Side-chain choices in a minibinder for PTS lactose/cellobiose transporter subunit IIA

The target is subunit IIA of a PTS lactose/cellobiose transporter: MEELEDSVVIQTALKIILAAGDARTKANEALDALADRNYSSAHELIGLARQHILKAHEAQTGIIQAEAAGEHFEPCLMFNHAQDTLMTIMSEVNFAERLIGLFEAFFNDGKIHEVK

The starting binder is a 93-residue minibinder: SSSAKLLLQMVKDENFENAPEDTFDDLIGFSKLYLDQYGGDSSPEEIIELLEYLYKLASNTGSERVVKKFIRVFGGDPKWSDLAYEAADRYNN

Structure prediction before any mutation:
Amino acid sequence: MEELEDSVVIQTALKIILAAGDARTKANEALDALADRNYSSAHELIGLARQHILKAHEAQTGIIQAEAAGEHFEPCLMFNHAQDTLMTIMSEVNFAERLIGLFEAFFNDGKIHEVK
Amino acid sequence: SSSAKLLLQMVKDENFENAPEDTFDDLIGFSKLYLDQYGGDSSPEEIIELLEYLYKLASNTGSERVVKKFIRVFGGDPKWSDLAYEAADRYNN
């Protein structure tokens, strides 16, 4: 019974690792789109990155809520490692989104002032 | 079932085979911590089977960097080195 509950925590940590990797890929693709001035595509890819982050966060929240409801999970360095990975990816996606917004504003401002 | 066999099944049940290259840095690190903490209940053969699958995943990325990380992490630790090199040898032959 306790071994089954520990297995769920480990499986959840693996899901977080996988989803964090998918989010990073989408964020990197968004920066590639920014380099090509494809702002609509860049914002869409950030949205997809955030969907992967949400999936990982829901898995994390499920374990926290189960523990609060009285399920017993041993302290797990494995789960802490996965949480650190998720927090790192969230920061990377937030920063990528800010970069996209800054460059979009910069280049669109230049276009507005062109007169023939 | 043993801890090594359990992790092997859980990794197989997830979609790591299609995961991006950088995901395996995290998976390798995670698996090392898991074996350090729980691997004592597992036979050498069960550990080799897990390590062989992880080496397969690393190799299938096509990334020399990821394969080198596997070897550094497991091959560089006396607890796991012999089993990791046996696993890599089995996969390559």

The site is mostly helical. Target residues I10, A13, L14, I17 and L18 form a hydrophobic strip, with L77, M78 and H81 alongside. Target Q11 and K15 border the strip, which runs past G21 into a polar patch of D22, R24, T25 and N28. The binder covers the site with helix 1, helix 2 and the loop between them.

All structures and binding effects here are computed, not measured. Each design is made from the best one so far, called the template, and compared with it.

Scoring the P20R design predicts an inconsequential change in binding. In the binder's loop, proline rests against target G21, whereas arginine reaches target T25 and forms a salt bridge with E29. Meanwhile, binder E14 loses its salt bridge to target K15, and binder T23 and D26 leave target I17. The gains and losses appear to cancel, and the template keeps proline.

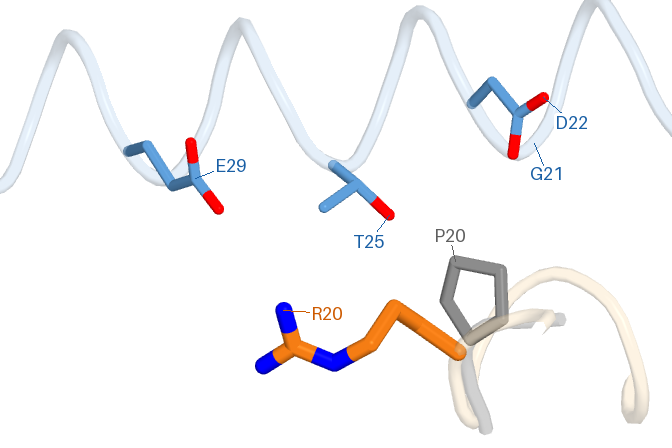
P20R near target G21, D22, T25 and E29, with the old side chain gray, the new one orange and target residues blue. Dashes in these pictures mark polar contacts in a single prediction; the text goes by what most predictions agree on, which may be fewer bonds.

The binder is changed by V11Y, and predicted binding is impaired. Either side chain at this helix 1 position lies against target L14. With tyrosine, binder M10 also reaches that leucine, but binder F16, T23 and D26 all lose target I17. The bulky ring may prop the neighboring surface away from the strip. Valine stays.

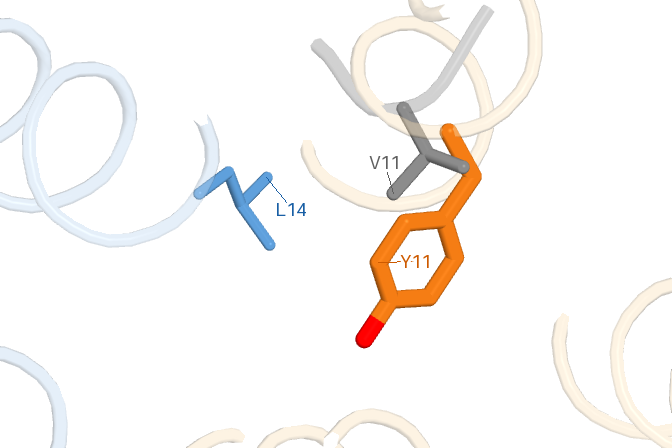
V11Y beside target L14.

For L27K, the computed verdict is strongly destabilizing for binding. This helix 2 leucine only grazes target L14 and I17, yet the lysine design has no reliable bound arrangement. A charge is probably costly so close to the hydrophobic strip, or the leucine may support the binder's own fold. The template is unchanged.

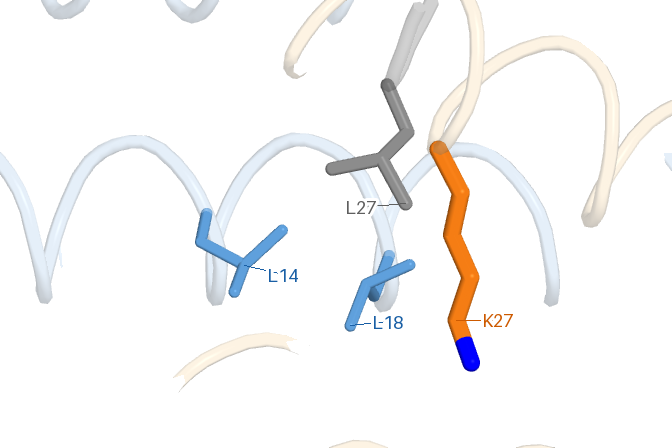
L27K with target L14 and L18.

The L7I+T23D design scores as highly detrimental to predicted binding. In the template, binder L7 in helix 1 brushes target I10 and L14, while binder T23 in helix 2 sits against target I17 and L18. The mutated binder cannot be placed with confidence. Aspartate would suit those nonpolar neighbors poorly, but its effect cannot be separated from that of isoleucine. Both mutations are dropped.

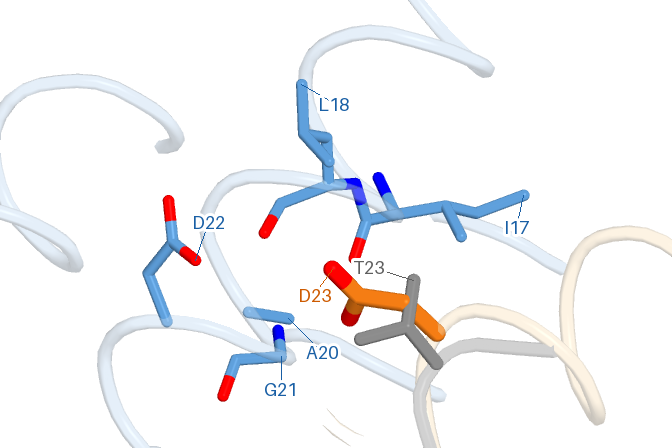
T23D, laid onto the template's pose, with target I17, L18, A20, G21 and D22.

Changing the binder by N15D has no net effect on modelled binding. Both side chains merely skim target L18 from the loop, and the only contact lost is between binder L33 and target H81. The position seems peripheral enough to tolerate a charge. Asparagine is retained.

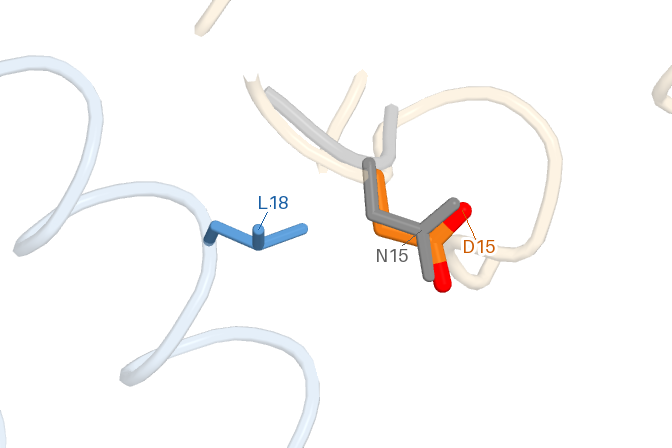
N15D next to target L18.

With Y34F+Y38V, the predicted verdict is destabilizing for binding. On helix 2, phenylalanine preserves the contacts of binder Y34 with target I10 and M78, while valine gives up the light touch of binder Y38 on target M78. Binder L7 gains contact with target L14. Removing the ring at position 38 may leave the methionine less covered, though the pair does not isolate that effect. Neither mutation is kept.

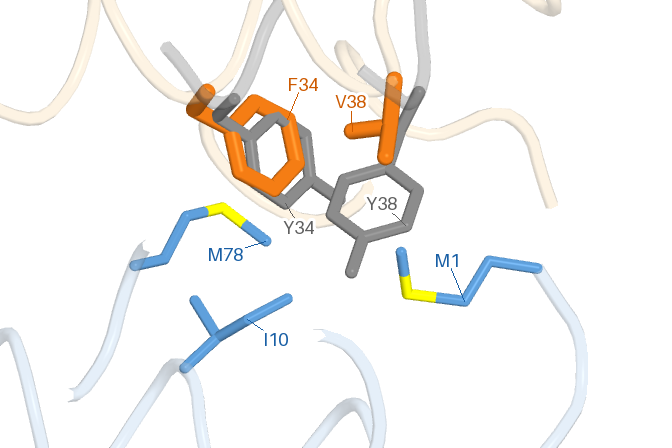
Y34F+Y38V with target M1, I10 and M78.

Evaluating T23Y+F30Y predicts a severe loss of binding. In the template, binder F30 projects from helix 2 among target I10, A13, L14, I17, M78 and H81, and binder T23 meets target I17 and L18. The new design yields no dependable complex. An added hydroxyl at 30 could be buried without a partner, and a ring at 23 could crowd the strip. The template stands.

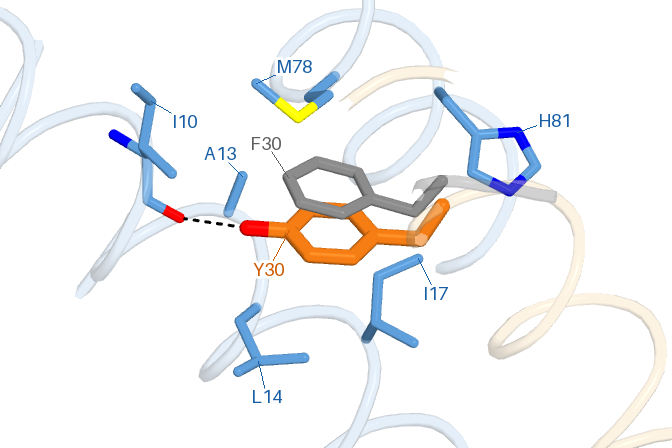
F30Y among target I10, A13, L14, I17, M78 and H81.

The binder receives E14H+A19V, and what follows is a large impairment of predicted binding. Binder E14, in helix 1, hydrogen-bonds to target Q11 and pairs with the charge of K15; histidine trades both for contact with target L18. In the loop, valine loses alanine's faint contact with that leucine. The whole binder shifts, taking its M10 off target I10 and its V11 and F16 off target L14. The glutamate may help hold the binder in register, although either mutation could cause the shift. Both are discarded.

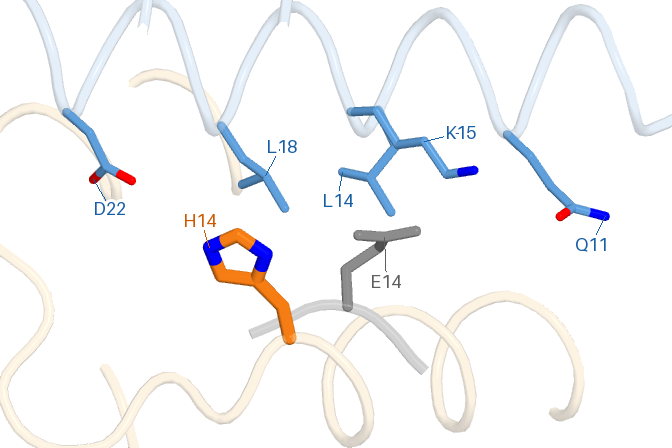
E14H with target Q11, L14, K15, L18 and D22.

For Y34G, the computed verdict is neutral for binding. Tyrosine lies against target I10 and M78, whereas glycine hardly reaches the methionine. Binder T23 also loses target I17, but binder D26 gains a backbone hydrogen bond with target H81. That bond may compensate, or the ring may contribute less than its contacts suggest. Tyrosine remains in the template.

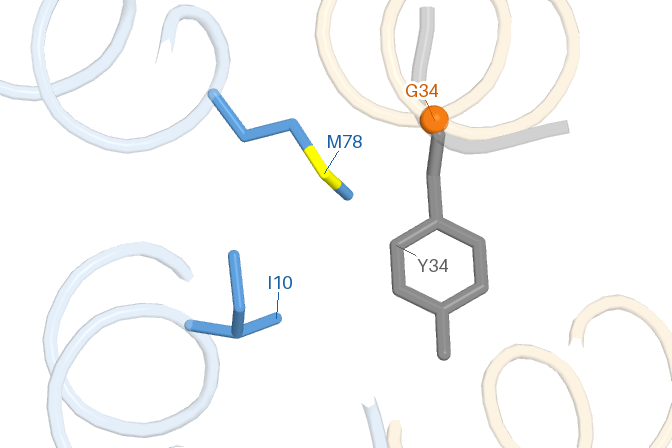
Y34G with target I10 and M78.

The N15Y+L27M design is scored as very harmful to predicted binding. Binder N15 lightly touches target L18, as binder L27 does target L14 and I17, and the new design has no trustworthy pose to compare. Since L27K also fares badly, position 27 may need leucine's shape, but the bulky tyrosine in the loop could be responsible too. Neither is carried forward.

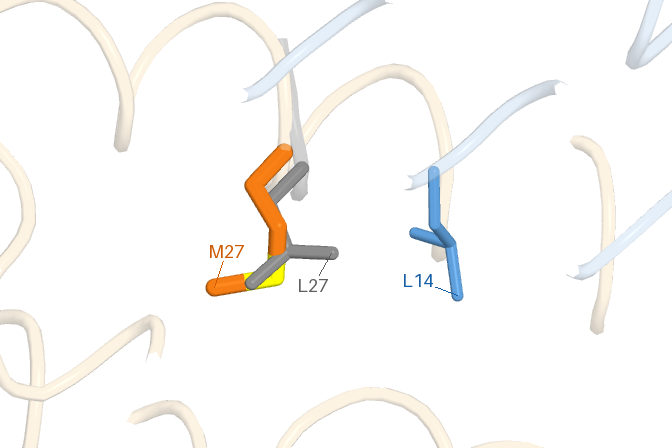
L27M near target L14.

Altering the binder by L27I+Y38F sharply impairs computed binding. Both residues gain contact: isoleucine settles against target I17, and phenylalanine against target I10 and M78. Binder M10 also picks up target L14. However, binder F16, T23 and D26 all lose target I17, as they do with V11Y. Closer local packing may therefore come at the expense of the wider fit. The pair is set aside.

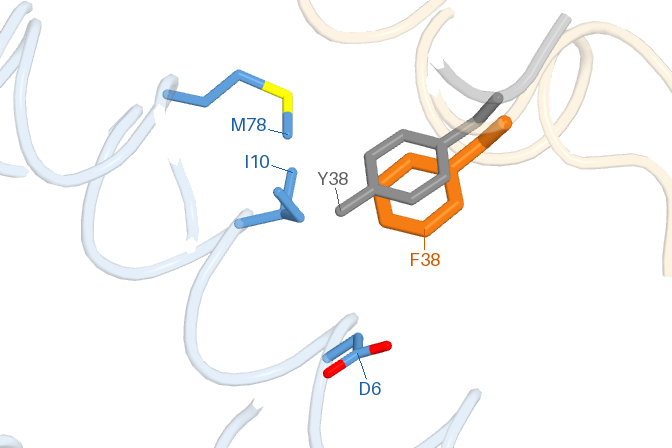
Y38F with target D6, I10 and M78.

With F16L, the predicted verdict is stabilizing for binding. The loop phenylalanine spans target L14, I17 and L18, while leucine touches only L18. Binder V11, T23 and F30 also lose target L14, I17 and I10, respectively. In exchange, the binder engages the polar patch: its P20 meets target T25, its D22 hydrogen-bonds to target N28, and its T23 hydrogen-bonds to target D22. A smaller side chain plausibly lets the loop and the start of helix 2 settle there. This design becomes the template.

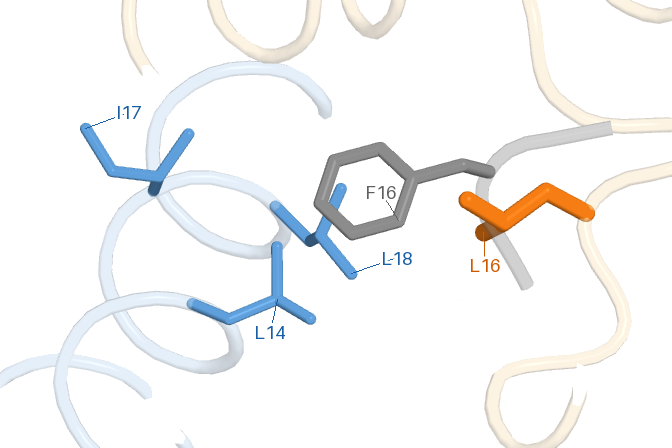
F16L with target L14, I17 and L18.

Scoring K5Q on the new template predicts little consequence for binding. Neither lysine nor glutamine at this helix 1 position makes lasting contact with the target. Binder L33 loses target L77 at no evident cost, and the template stays as it is.

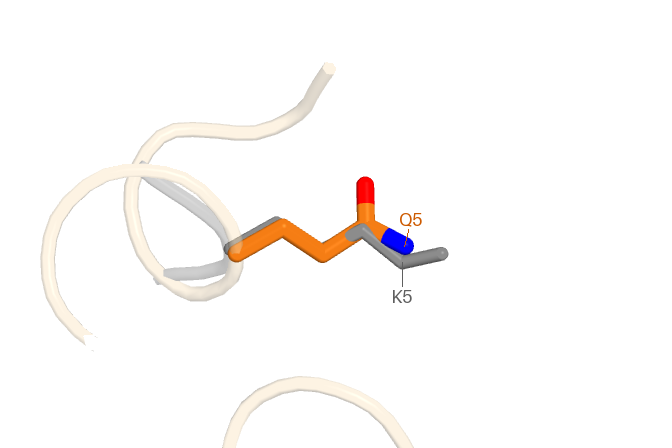
K5Q, with no target residue near enough to be drawn.

The binder is changed by F30V, and expected binding falls steeply. Phenylalanine contacts target A13, L14, I17 and M78 in this template. Valine keeps the latter two and adds target H81, but binder L33 loses target L77 and M78, and binder Y38 loses M78 as well. New hydrogen bonds from binder Q37 to the backbone of target P75 and L77 do not make up the difference, nor does contact between binder M10 and target S7. Valine seems too short to fill the hydrophobic center, so phenylalanine stays.

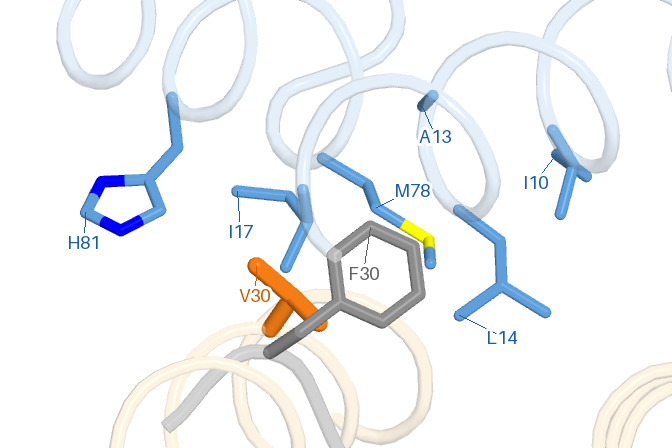
F30V among target I10, A13, L14, I17, M78 and H81.

For L16H+Y34F, the modelled verdict is neutral for binding. Histidine keeps leucine's contact with target L18 and adds a hydrogen bond to target D22, while phenylalanine covers target I10 and M78 as tyrosine does. Binder V11 and E14 gain target L14, and binder T23 gains target G21, yet these additions bring no clear benefit. The result fits a preference for something smaller than phenylalanine at 16 and hints that Y38V is the costly half of Y34F+Y38V. Neither mutation is adopted.

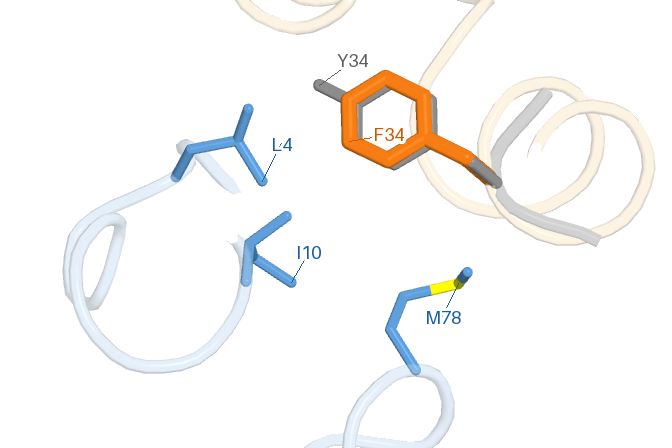
Y34F with target L4, I10 and M78.

The K5Q+D26N design scores as beneficial for predicted binding. Binder position 5 remains away from the target. On helix 2, asparagine gives up aspartate's salt bridge with target R24, instead lying against target I17 and hydrogen-bonding to its backbone. Binder T23 gains contact with target G21 and a hydrogen bond to the backbone of target D22. Because K5Q alone is neutral on the same template, D26N is the likely cause: its amide can donate a hydrogen bond to a backbone carbonyl, which a carboxylate cannot. Both mutations enter the template.

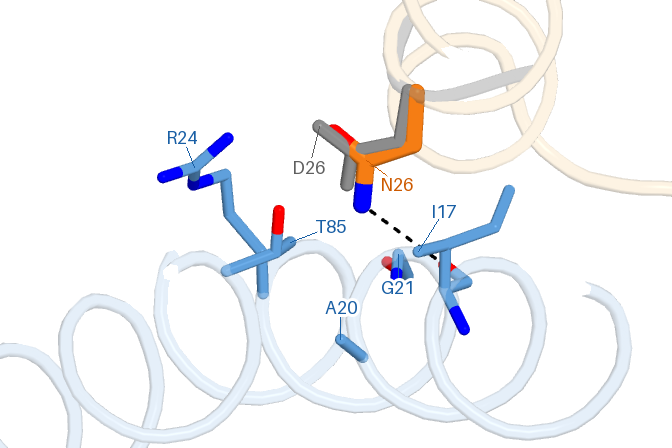
D26N with target I17, A20, G21, R24 and T85.

Changing the binder by L6K+Q37E leaves predicted binding about the same. Position 6, in helix 1, has no persistent target contact as leucine or lysine. On helix 2, glutamine rests against target L77 and glutamate only grazes it, suggesting that this edge contact matters little. The pair is not kept.

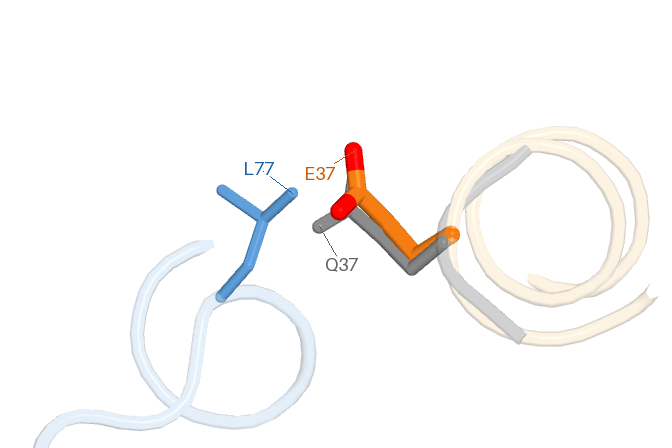
Q37E beside target L77.

The best design overall is K5Q+F16L+D26N, which has a confidently modelled interface and is predicted to bind far better than the start: SSSAQLLLQMVKDENLENAPEDTFDNLIGFSKLYLDQYGGDSSPEEIIELLEYLYKLASNTGSERVVKKFIRVFGGDPKWSDLAYEAADRYNN

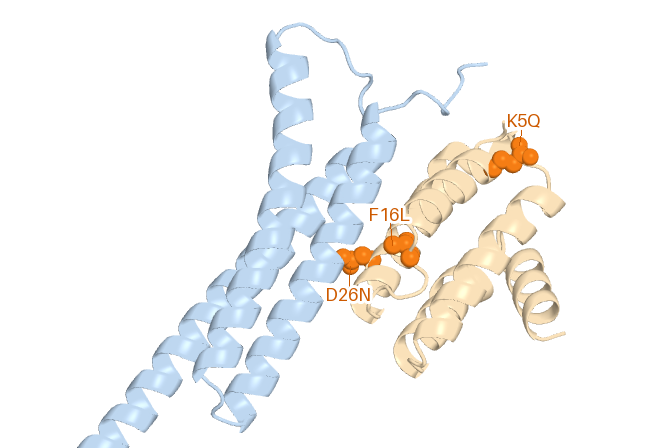
The final complex, with the target pale blue, the binder pale orange and the side chains that differ from the start as orange spheres.

Against this target, the predictions favor a closely fitted hydrophobic center with hydrogen bonds beside it. Binder F30 carries the center, against target A13, L14, I17 and M78, with binder M10, L33 and Y38 around it. Leucine is the safest choice at binder position 27, since every design that replaces it does much worse, although only lysine is tried alone. Binder E14 is likewise worth keeping for its salt bridge to target K15.

Toward the polar patch, the predictions favor a medium-sized residue such as leucine at binder position 16 and a neutral hydrogen-bond donor, asparagine, at 26. The binder's short polar D22 and T23 then bond to target N28 and D22, respectively. Binder positions 5, 6, 15, 20, 34 and 37 each tolerate at least one substitution. The computed results argue against a bulky ring at 11, a positive charge at 27 and a small side chain at 30. Less certainly, because the evidence comes from paired mutations, they also discourage charge or bulk at 23 and replacing the tyrosine at 38.